The target is a putative GNAT family acetyltransferase from Xylariaceae, possibly a single domain of it: MREVPSPRLEDTEADVDGVWPDPADRAFMAGLWEDYVKPRSQAVRESQGEGVYVLELLAVHPGYQRLGAGAALVTWGTMAADELQVKAVVEGTPAGRRVYEKCGLRVEIEEMPFDLLQGFTDRAKPKLAFMTREPVP

The starting binder is a nanobody, numbered sequentially along its chain: QVQLQESGGGLVQAGGSLRLSCAASGNTFSIFIMGWYRQAPGKEREFVAGIFLGATNYADSVKGRFTISRDNAKNTVYLQMNSLKPEDTAVYYCAAFVGRTGRDYWGQGTQVTVSS

Modelled complex:
């Protein structure tokens, strides 16, 4: 692991990147993020300036779990997308997929590719579907 | 800003078990990957385990003995450490990577000491 001292004080942008202990770890994280955002970035480009509403990775509050919080949070997001009249998009895990489908999202990409990670054979990659929903008027 | 706080470290005999916890607070919706690193005296900090959306990764030295898990409702990551060896003695650090900014956050560490 890389030693984690204060890095270069004169380089503020280097401070934002933090310190990963191994260049391979940094390359893995960068590739993972780059591949992860590709479908949502394509959807933004296809929106021709209108944008999309991204249903971010949600932490489910304990109170919401007892009230069907997954569907409620997704519905709150799709209502916001309807207000803006844009698509809603999400990178869905297998566990979340049924909730998204019940809320009107449909699979566009069954298994998101992680091509930048092909050299990391000893590391697990997430299994994600890219799902979208058209706004309702 | 994200703050990470580790707990659960301590002294344990070889063969024993410990469970580390890392509670995340602040703007936790932007956390992309969470993981554990460790640093033994006189050595470099090394990767132990990481988790992203259910995908888990482990250092070879801990595979089969350590398990990482995440409780999104509590914004907490756990490291279950079984079959502990003296070589596992280190300060264990929790880390979070925020992909949108490329910034990583670290806790202050928790000491794990495994006696023979």
């Amino acid at each position: 692991m890389r030693e984690v001292p204060s890095p270069r004080l004169e380089d503020t942008e280097a401070d934002v990147d933090g310190v990963w202990p191994d260049p391979a770890d940094r390359a893995f994280m960068a590739g993972l993020w780059e591949d992860y955002v590709k479908p949502r970035s394509q959807a933004v480009r296809e929106s021709q300036g209108e944008g999309v509403y991204v249903l971010e990775l949600l932490a489910v509050h304990p109170g919401y779990q007892r009230l069907g919080a997954g569907a409620a949070l997704v519905t709150w997001g799709t209502m916001a997308a309807d207000e803006l009249q844009v698509k809603a998009v999400v990178e869905g895990t297998p566990a979340g997929r049924r909730v998204y489908e019940k809320c009107g999202l449909r699979v566009e990409i069954e298994e998101m590719p992680f091509d930048l990670l092909q050299g990391f054979t000893d590391r697990a990659k997430p299994k994600l579907a890219f799902m979208t929903r058209e706004p309702v008027p | 800003q994200v703050q990470l706080q580790e707990s659960g470290g301590g002294l344990v005999q070889a063969g024993g078990s410990l469970r580390l916890s890392c509670a995340a607070s602040g703007n936790t919706f932007s956390i992309f990957i969470m993981g554990w690193y460790r640093q033994a005296p006189g050595k470099e900090r090394e990767f132990v385990a990481g988790i992203f959306l259910g995908a888990t990764n482990y250092a070879d030295s801990v595979k089969g003995r350590f398990t990482i898990s995440r409780d999104n409702a509590k914004n907490t990551v756990y490291l279950q450490m079984n079959s502990l060896k003296p070589e596992d003695t280190a300060v264990y650090y929790c880390a979070a990577f925020v992909g949108r900014t490329g910034r990583d956050y670290w806790g202050q560490g928790t000491q794990v000491t495994v006696s023979s």

Every structure and outcome here is a computed prediction, and none has been checked by experiment.

What does G102N do in the binder's CDR3? It brings a predicted gain. Gly102 has no steady contact, while asparagine just grazes the target's Arg26. The pose also shifts: binder Arg45 meets target Pro21, and binder Phe52 trades target Tyr36 for Phe28 and Lys125. The benefit may lie partly in that rearrangement. The variant becomes the parent sequence.

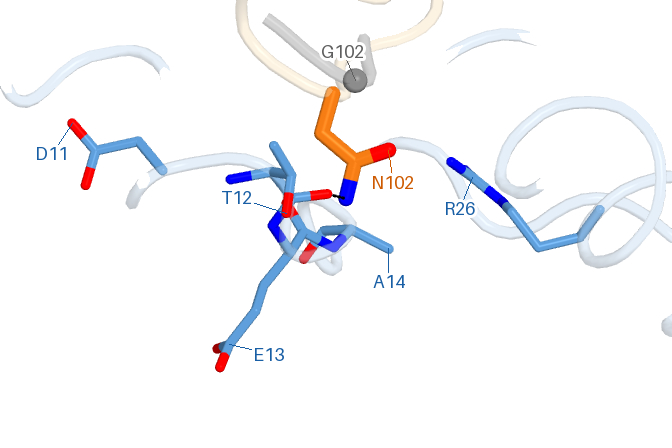
G102N near Arg26 and Asp11 to Ala14, with the old side chain gray, the new one orange and target residues blue. Dashes in these pictures mark polar contacts in a single prediction; a bond that most other predictions lack is treated as absent in the text.

How does G54D+A95L, in CDR2 and CDR3, compare? It ranks better, and both swaps are kept. Binder Asp54 brushes target Thr93, Pro94 and Pro126, where glycine made no steady contact. Leu95 rests against target Trp20 as alanine did, but offers more hydrocarbon surface. Binder Phe52 also returns to target Tyr36. This round cannot separate the contributions of the two swaps.

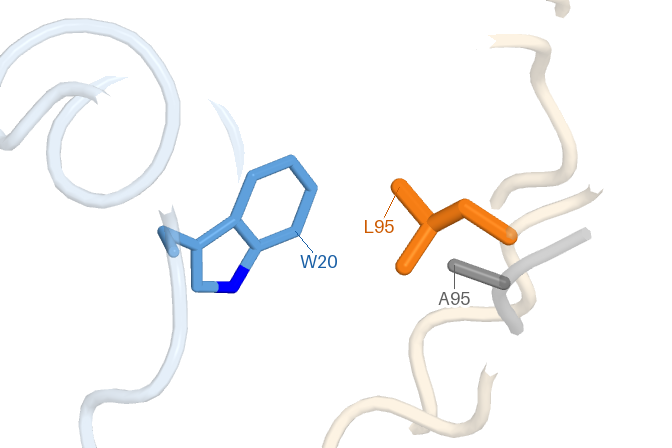
A95L beside target Trp20.

What comes of F32R+F52Y, in CDR1 and CDR2? A large predicted loss. In the parent sequence, both phenylalanines lie against the target's helical Leu32 and Tyr36, with Phe32 also reaching Trp33 and Phe52 reaching Pro126. The variant cannot be placed reliably on the target. Adding a charge and a hydroxyl probably suits this hydrophobic patch poorly, though either swap could be responsible.

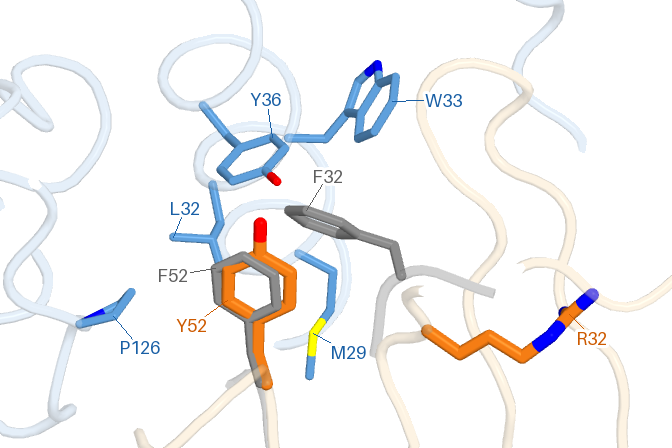
F32R+F52Y laid onto the earlier pose, with target Met29, Leu32, Trp33, Tyr36 and Pro126.

Does R100E in CDR3 make a difference? The ranking is about level, so the parent sequence stays. Binder Arg100 leans on target Trp33 and sits near the similarly charged Arg40. Glutamate keeps the Trp33 contact but lies near target Glu3, perhaps exchanging one repulsion for another.

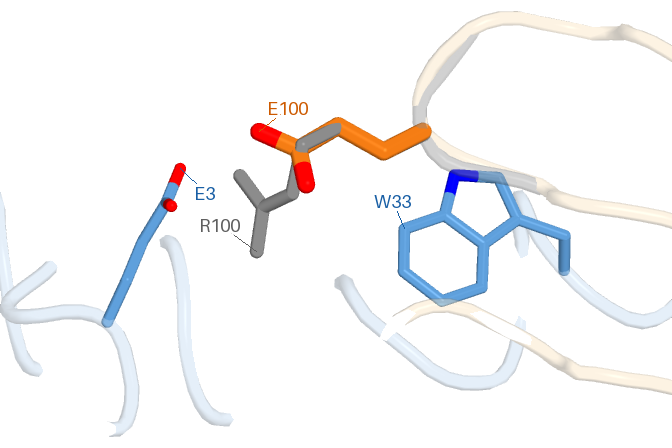
R100E with target Glu3 and Trp33, the old binder laid onto the new pose.

How does N57Y fare in CDR2? It ranks worse and is dropped. Binder Asn57 sits against the target loop at Arg123 and Ala124, hydrogen bonding to the Ala124 backbone. Tyrosine keeps that bond and reaches target Phe28, but gives up Arg123. Nearby, binder Ala55 loses target Ala124 and Lys125, suggesting that the ring disturbs the fit between the two loops.

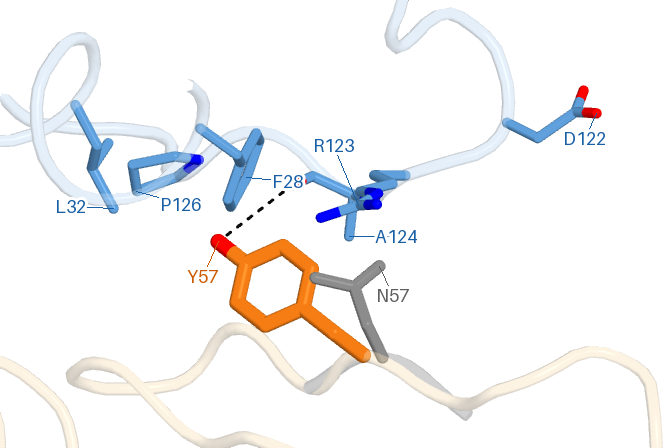
N57Y among target Phe28, Leu32, Asp122, Arg123, Ala124 and Pro126.

What happens with G99S in CDR3? The design ranks far worse. The backbone of binder Gly99 hydrogen bonds to target Trp33, and with serine no dependable pose emerges. Even a small side chain may crowd this spot or disfavor a backbone shape that glycine allows.

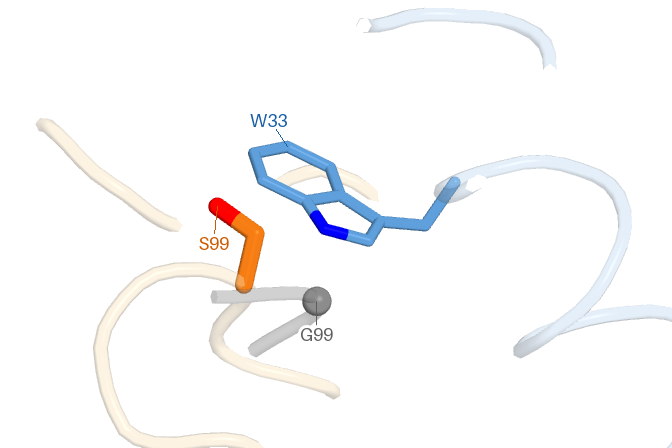
G99S laid onto the earlier pose beside target Trp33.

And G99D at the same position? The predicted loss is large here too. Aspartate touches target Trp33, but the backbone hydrogen bond is gone, the pose shifts, and binder Arg100 comes away from Trp33. Side-chain contact apparently cannot replace the close backbone approach of glycine.

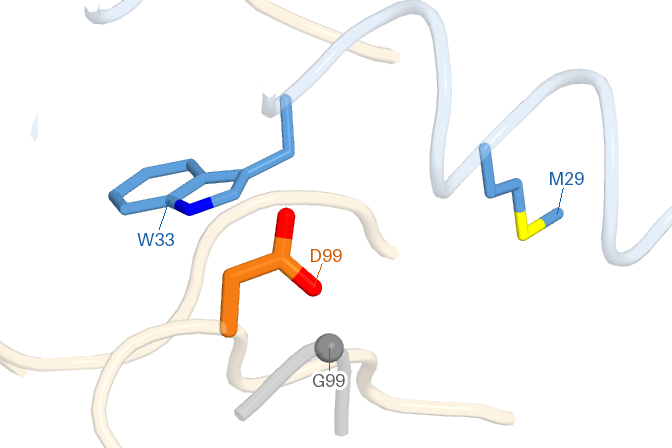
G99D near target Met29 and Trp33.

Where does L53Y in CDR2 leave the design? Roughly where it was, and the swap is not kept. Like leucine, Tyr53 contacts target Thr93 and Leu128, and it adds packing and a hydrogen bond to target Tyr36. Meanwhile, binder Tyr37 and Leu95 both lose target Trp20, which may offset the new interactions.

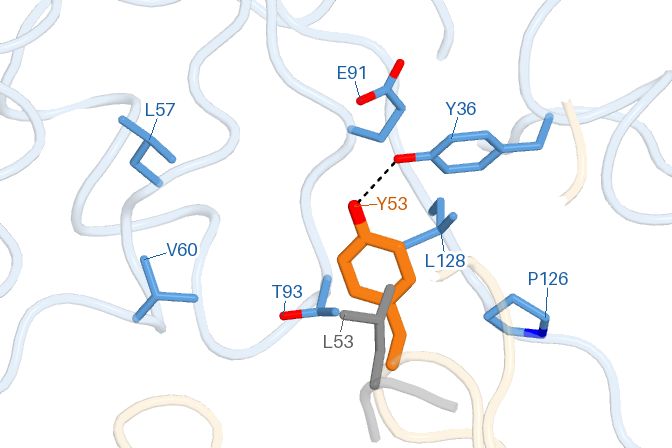
L53Y with target Tyr36, Leu57, Thr93, Pro126 and Leu128.

What is the effect of F32D+F52V? The pair ranks far below the parent sequence. Both binder rings that covered target Leu32 and Tyr36 are removed, and no reliable pose is found. Aspartate is costly to bury, and valine, though hydrophobic, has much less reach than phenylalanine. Either could explain the result.

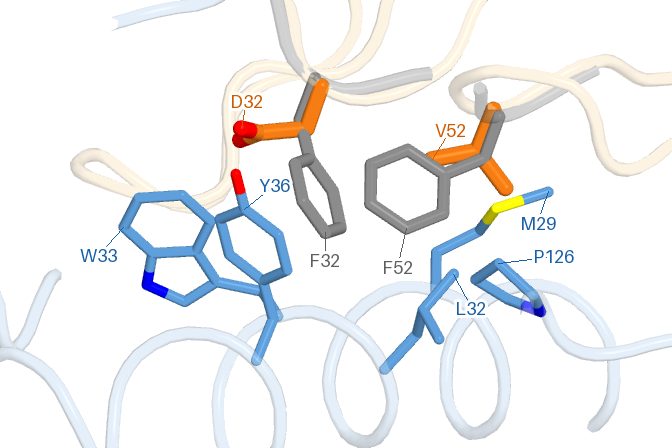
F32D+F52V laid onto the earlier pose, with target Met29, Leu32, Trp33, Tyr36 and Pro126.

What if N102G restores the original glycine in CDR3? The result is a predicted loss, so asparagine stays. In the current parent sequence, Asn102 hydrogen bonds to target Arg26. Glycine also bonds to Arg26, through its backbone, so the contacts alone do not explain the difference. The preference agrees with the first round, and might reflect a less flexible loop.

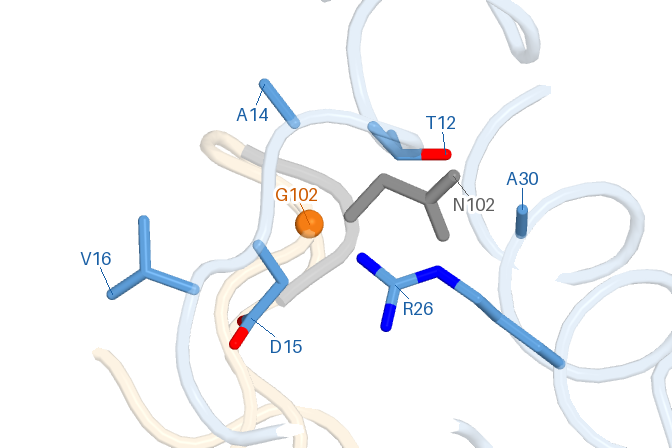
N102G near target Ala14, Val16, Arg26 and Ala30.

How does L53R play out in CDR2? There is no clear predicted change, and leucine is retained. Arginine gives up leucine's contacts with target Thr93 and Leu128, instead touching Ala59 and hydrogen bonding to Tyr36 and the Glu91 backbone. This site seems able to take quite different side chains, with polar bonds standing in for packing.

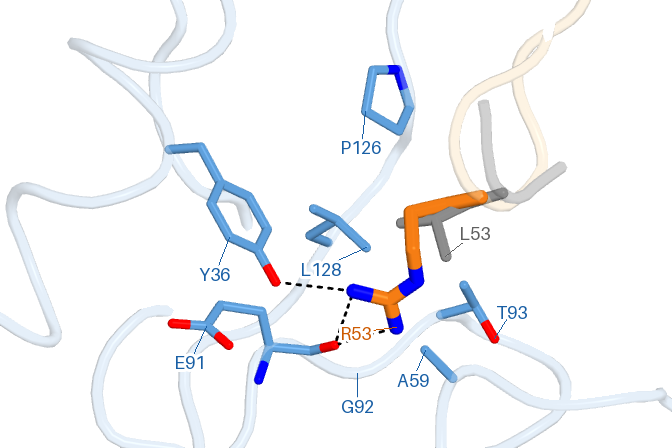
L53R with target Tyr36, Ala59, Glu91, Thr93 and Leu128.

What does R100W do in CDR3? It ranks worse than the parent sequence. Tryptophan keeps the contact with target Trp33, adds target Ser6 and removes the like-charge pairing with target Arg40, so the loss is not evident from the contacts. Since arginine and glutamate perform alike, the position may prefer a flexible, polar side chain to a bulky ring.

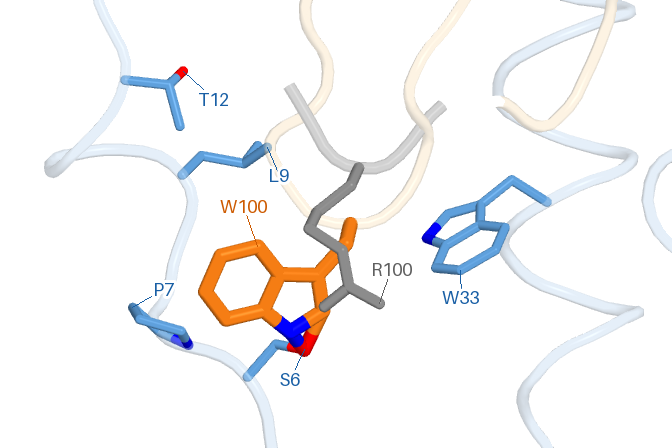
R100W near target Ser6, Pro7, Leu9 and Trp33.

What about F52S alone in CDR2? It gives a large predicted loss. Binder Phe52 bridges target Leu32 and Tyr36 in the helix and Pro126 in a loop. With serine, the binder adopts a different pose, where this residue only skims target Asp25. This single swap suggests that the ring anchors the pose. Changing it could account for both earlier paired losses, leaving the role of binder Phe32 unresolved.

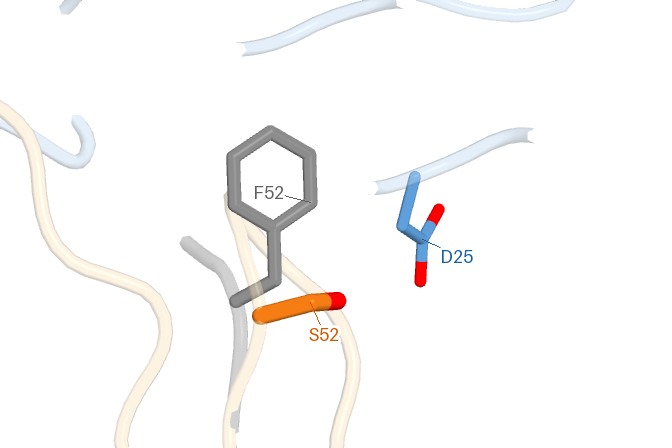
F52S with target Asp25, the old binder laid onto the new pose.

How does D104I in CDR3 turn out? It ranks better and joins the parent sequence. Binder Asp104 lies against target Trp20, while isoleucine covers both Trp20 and Val19. A branched hydrocarbon plausibly suits these nonpolar residues better than a carboxylate does. The predicted gain comes even though binder Tyr37 leaves target Trp20 and binder Asn102 loses its hydrogen bond to target Arg26.

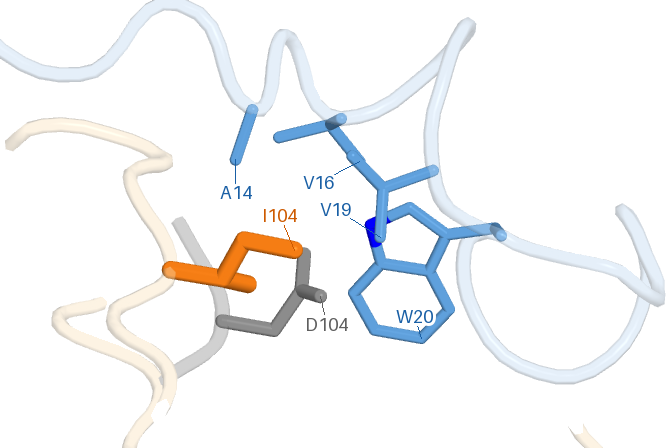
D104I beside target Ala14, Val16, Val19 and Trp20.

What follows from N57V in CDR2? A predicted loss, and the swap is discarded. Valine only grazes target Arg123 and Ala124 and loses asparagine's hydrogen bond to the Ala124 backbone. The pose shifts, bringing binder Glu44 and Arg45 onto target Trp20 but taking binder Phe52 off target Tyr36. As with tyrosine, binder Ala55 loses target Ala124 and Lys125, so asparagine probably helps seat this stretch of CDR2.

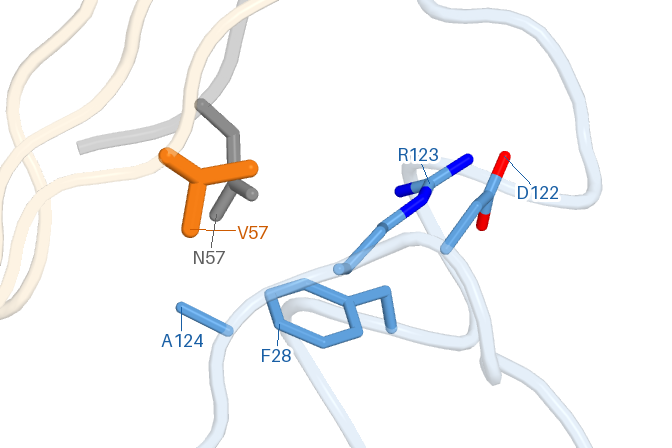
N57V with target Phe28, Asp122, Arg123 and Ala124.

Does R103A in CDR3 move the ranking? Not appreciably, and the parent sequence stands. Binder Arg103 has no steady target contact, and alanine makes only a glancing one with target Val16. Binder Arg100 no longer sits near target Arg40, without evident benefit. Position 103 appears peripheral.

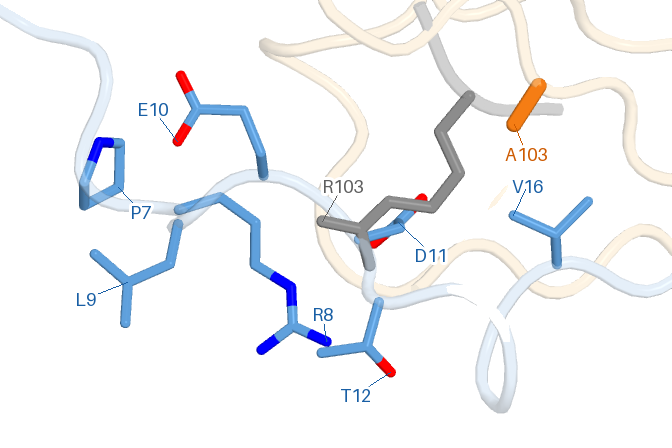
R103A near target Pro7 to Thr12 and Val16.

How does G99P fare in CDR3? It ranks worse and is not kept. Proline rests on target Trp33 but lacks glycine's backbone hydrogen bond to it. Binder Leu95 also loses target Met29, while binder Arg45 picks up target Pro21. Together with serine and aspartate, this points to a need for glycine's small size or backbone freedom.

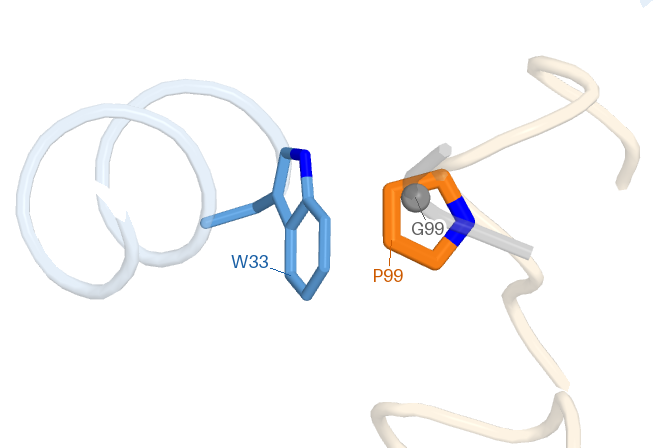
G99P against target Trp33.

The best design overall carries G54D+A95L+G102N+D104I. It ranks far better than the start, with moderate confidence in its predicted interface: QVQLQESGGGLVQAGGSLRLSCAASGNTFSIFIMGWYRQAPGKEREFVAGIFLDATNYADSVKGRFTISRDNAKNTVYLQMNSLKPEDTAVYYCLAFVGRTNRIYWGQGTQVTVSS

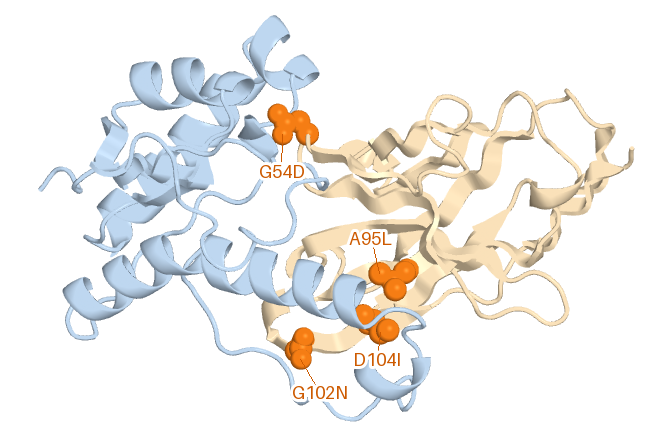
The final complex, with the target pale blue, the binder pale orange and side chains that differ from the start as orange spheres.

What, then, does this target want from a binder? The predictions favor hydrophobic cover for its helical face at Met29, Leu32, Trp33 and Tyr36, supplied by binder Phe32, Ile33, Phe52, Leu95 and Phe97. The evidence is clearest for Phe52, whereas Phe32 and Leu95 are only changed alongside other residues, and Ile33 and Phe97 are untested. The predictions also favor glycine at binder position 99, with its backbone bonded to target Trp33, and asparagine at 57, with binder Ala55 beside it on the target loop from Arg123 to Pro126. Nonpolar isoleucine at binder position 104 suits target Val19 and Trp20, and asparagine is preferred to glycine at 102.

Binder position 53 accepts leucine, tyrosine or arginine, 103 accepts arginine or alanine, and 100 tolerates either charge. The modelled results argue against removing the ring at 52, replacing Gly99, putting tyrosine or valine at 57, or placing tryptophan at 100. A new contact is no promise of a predicted gain, especially when it comes at the expense of contacts elsewhere.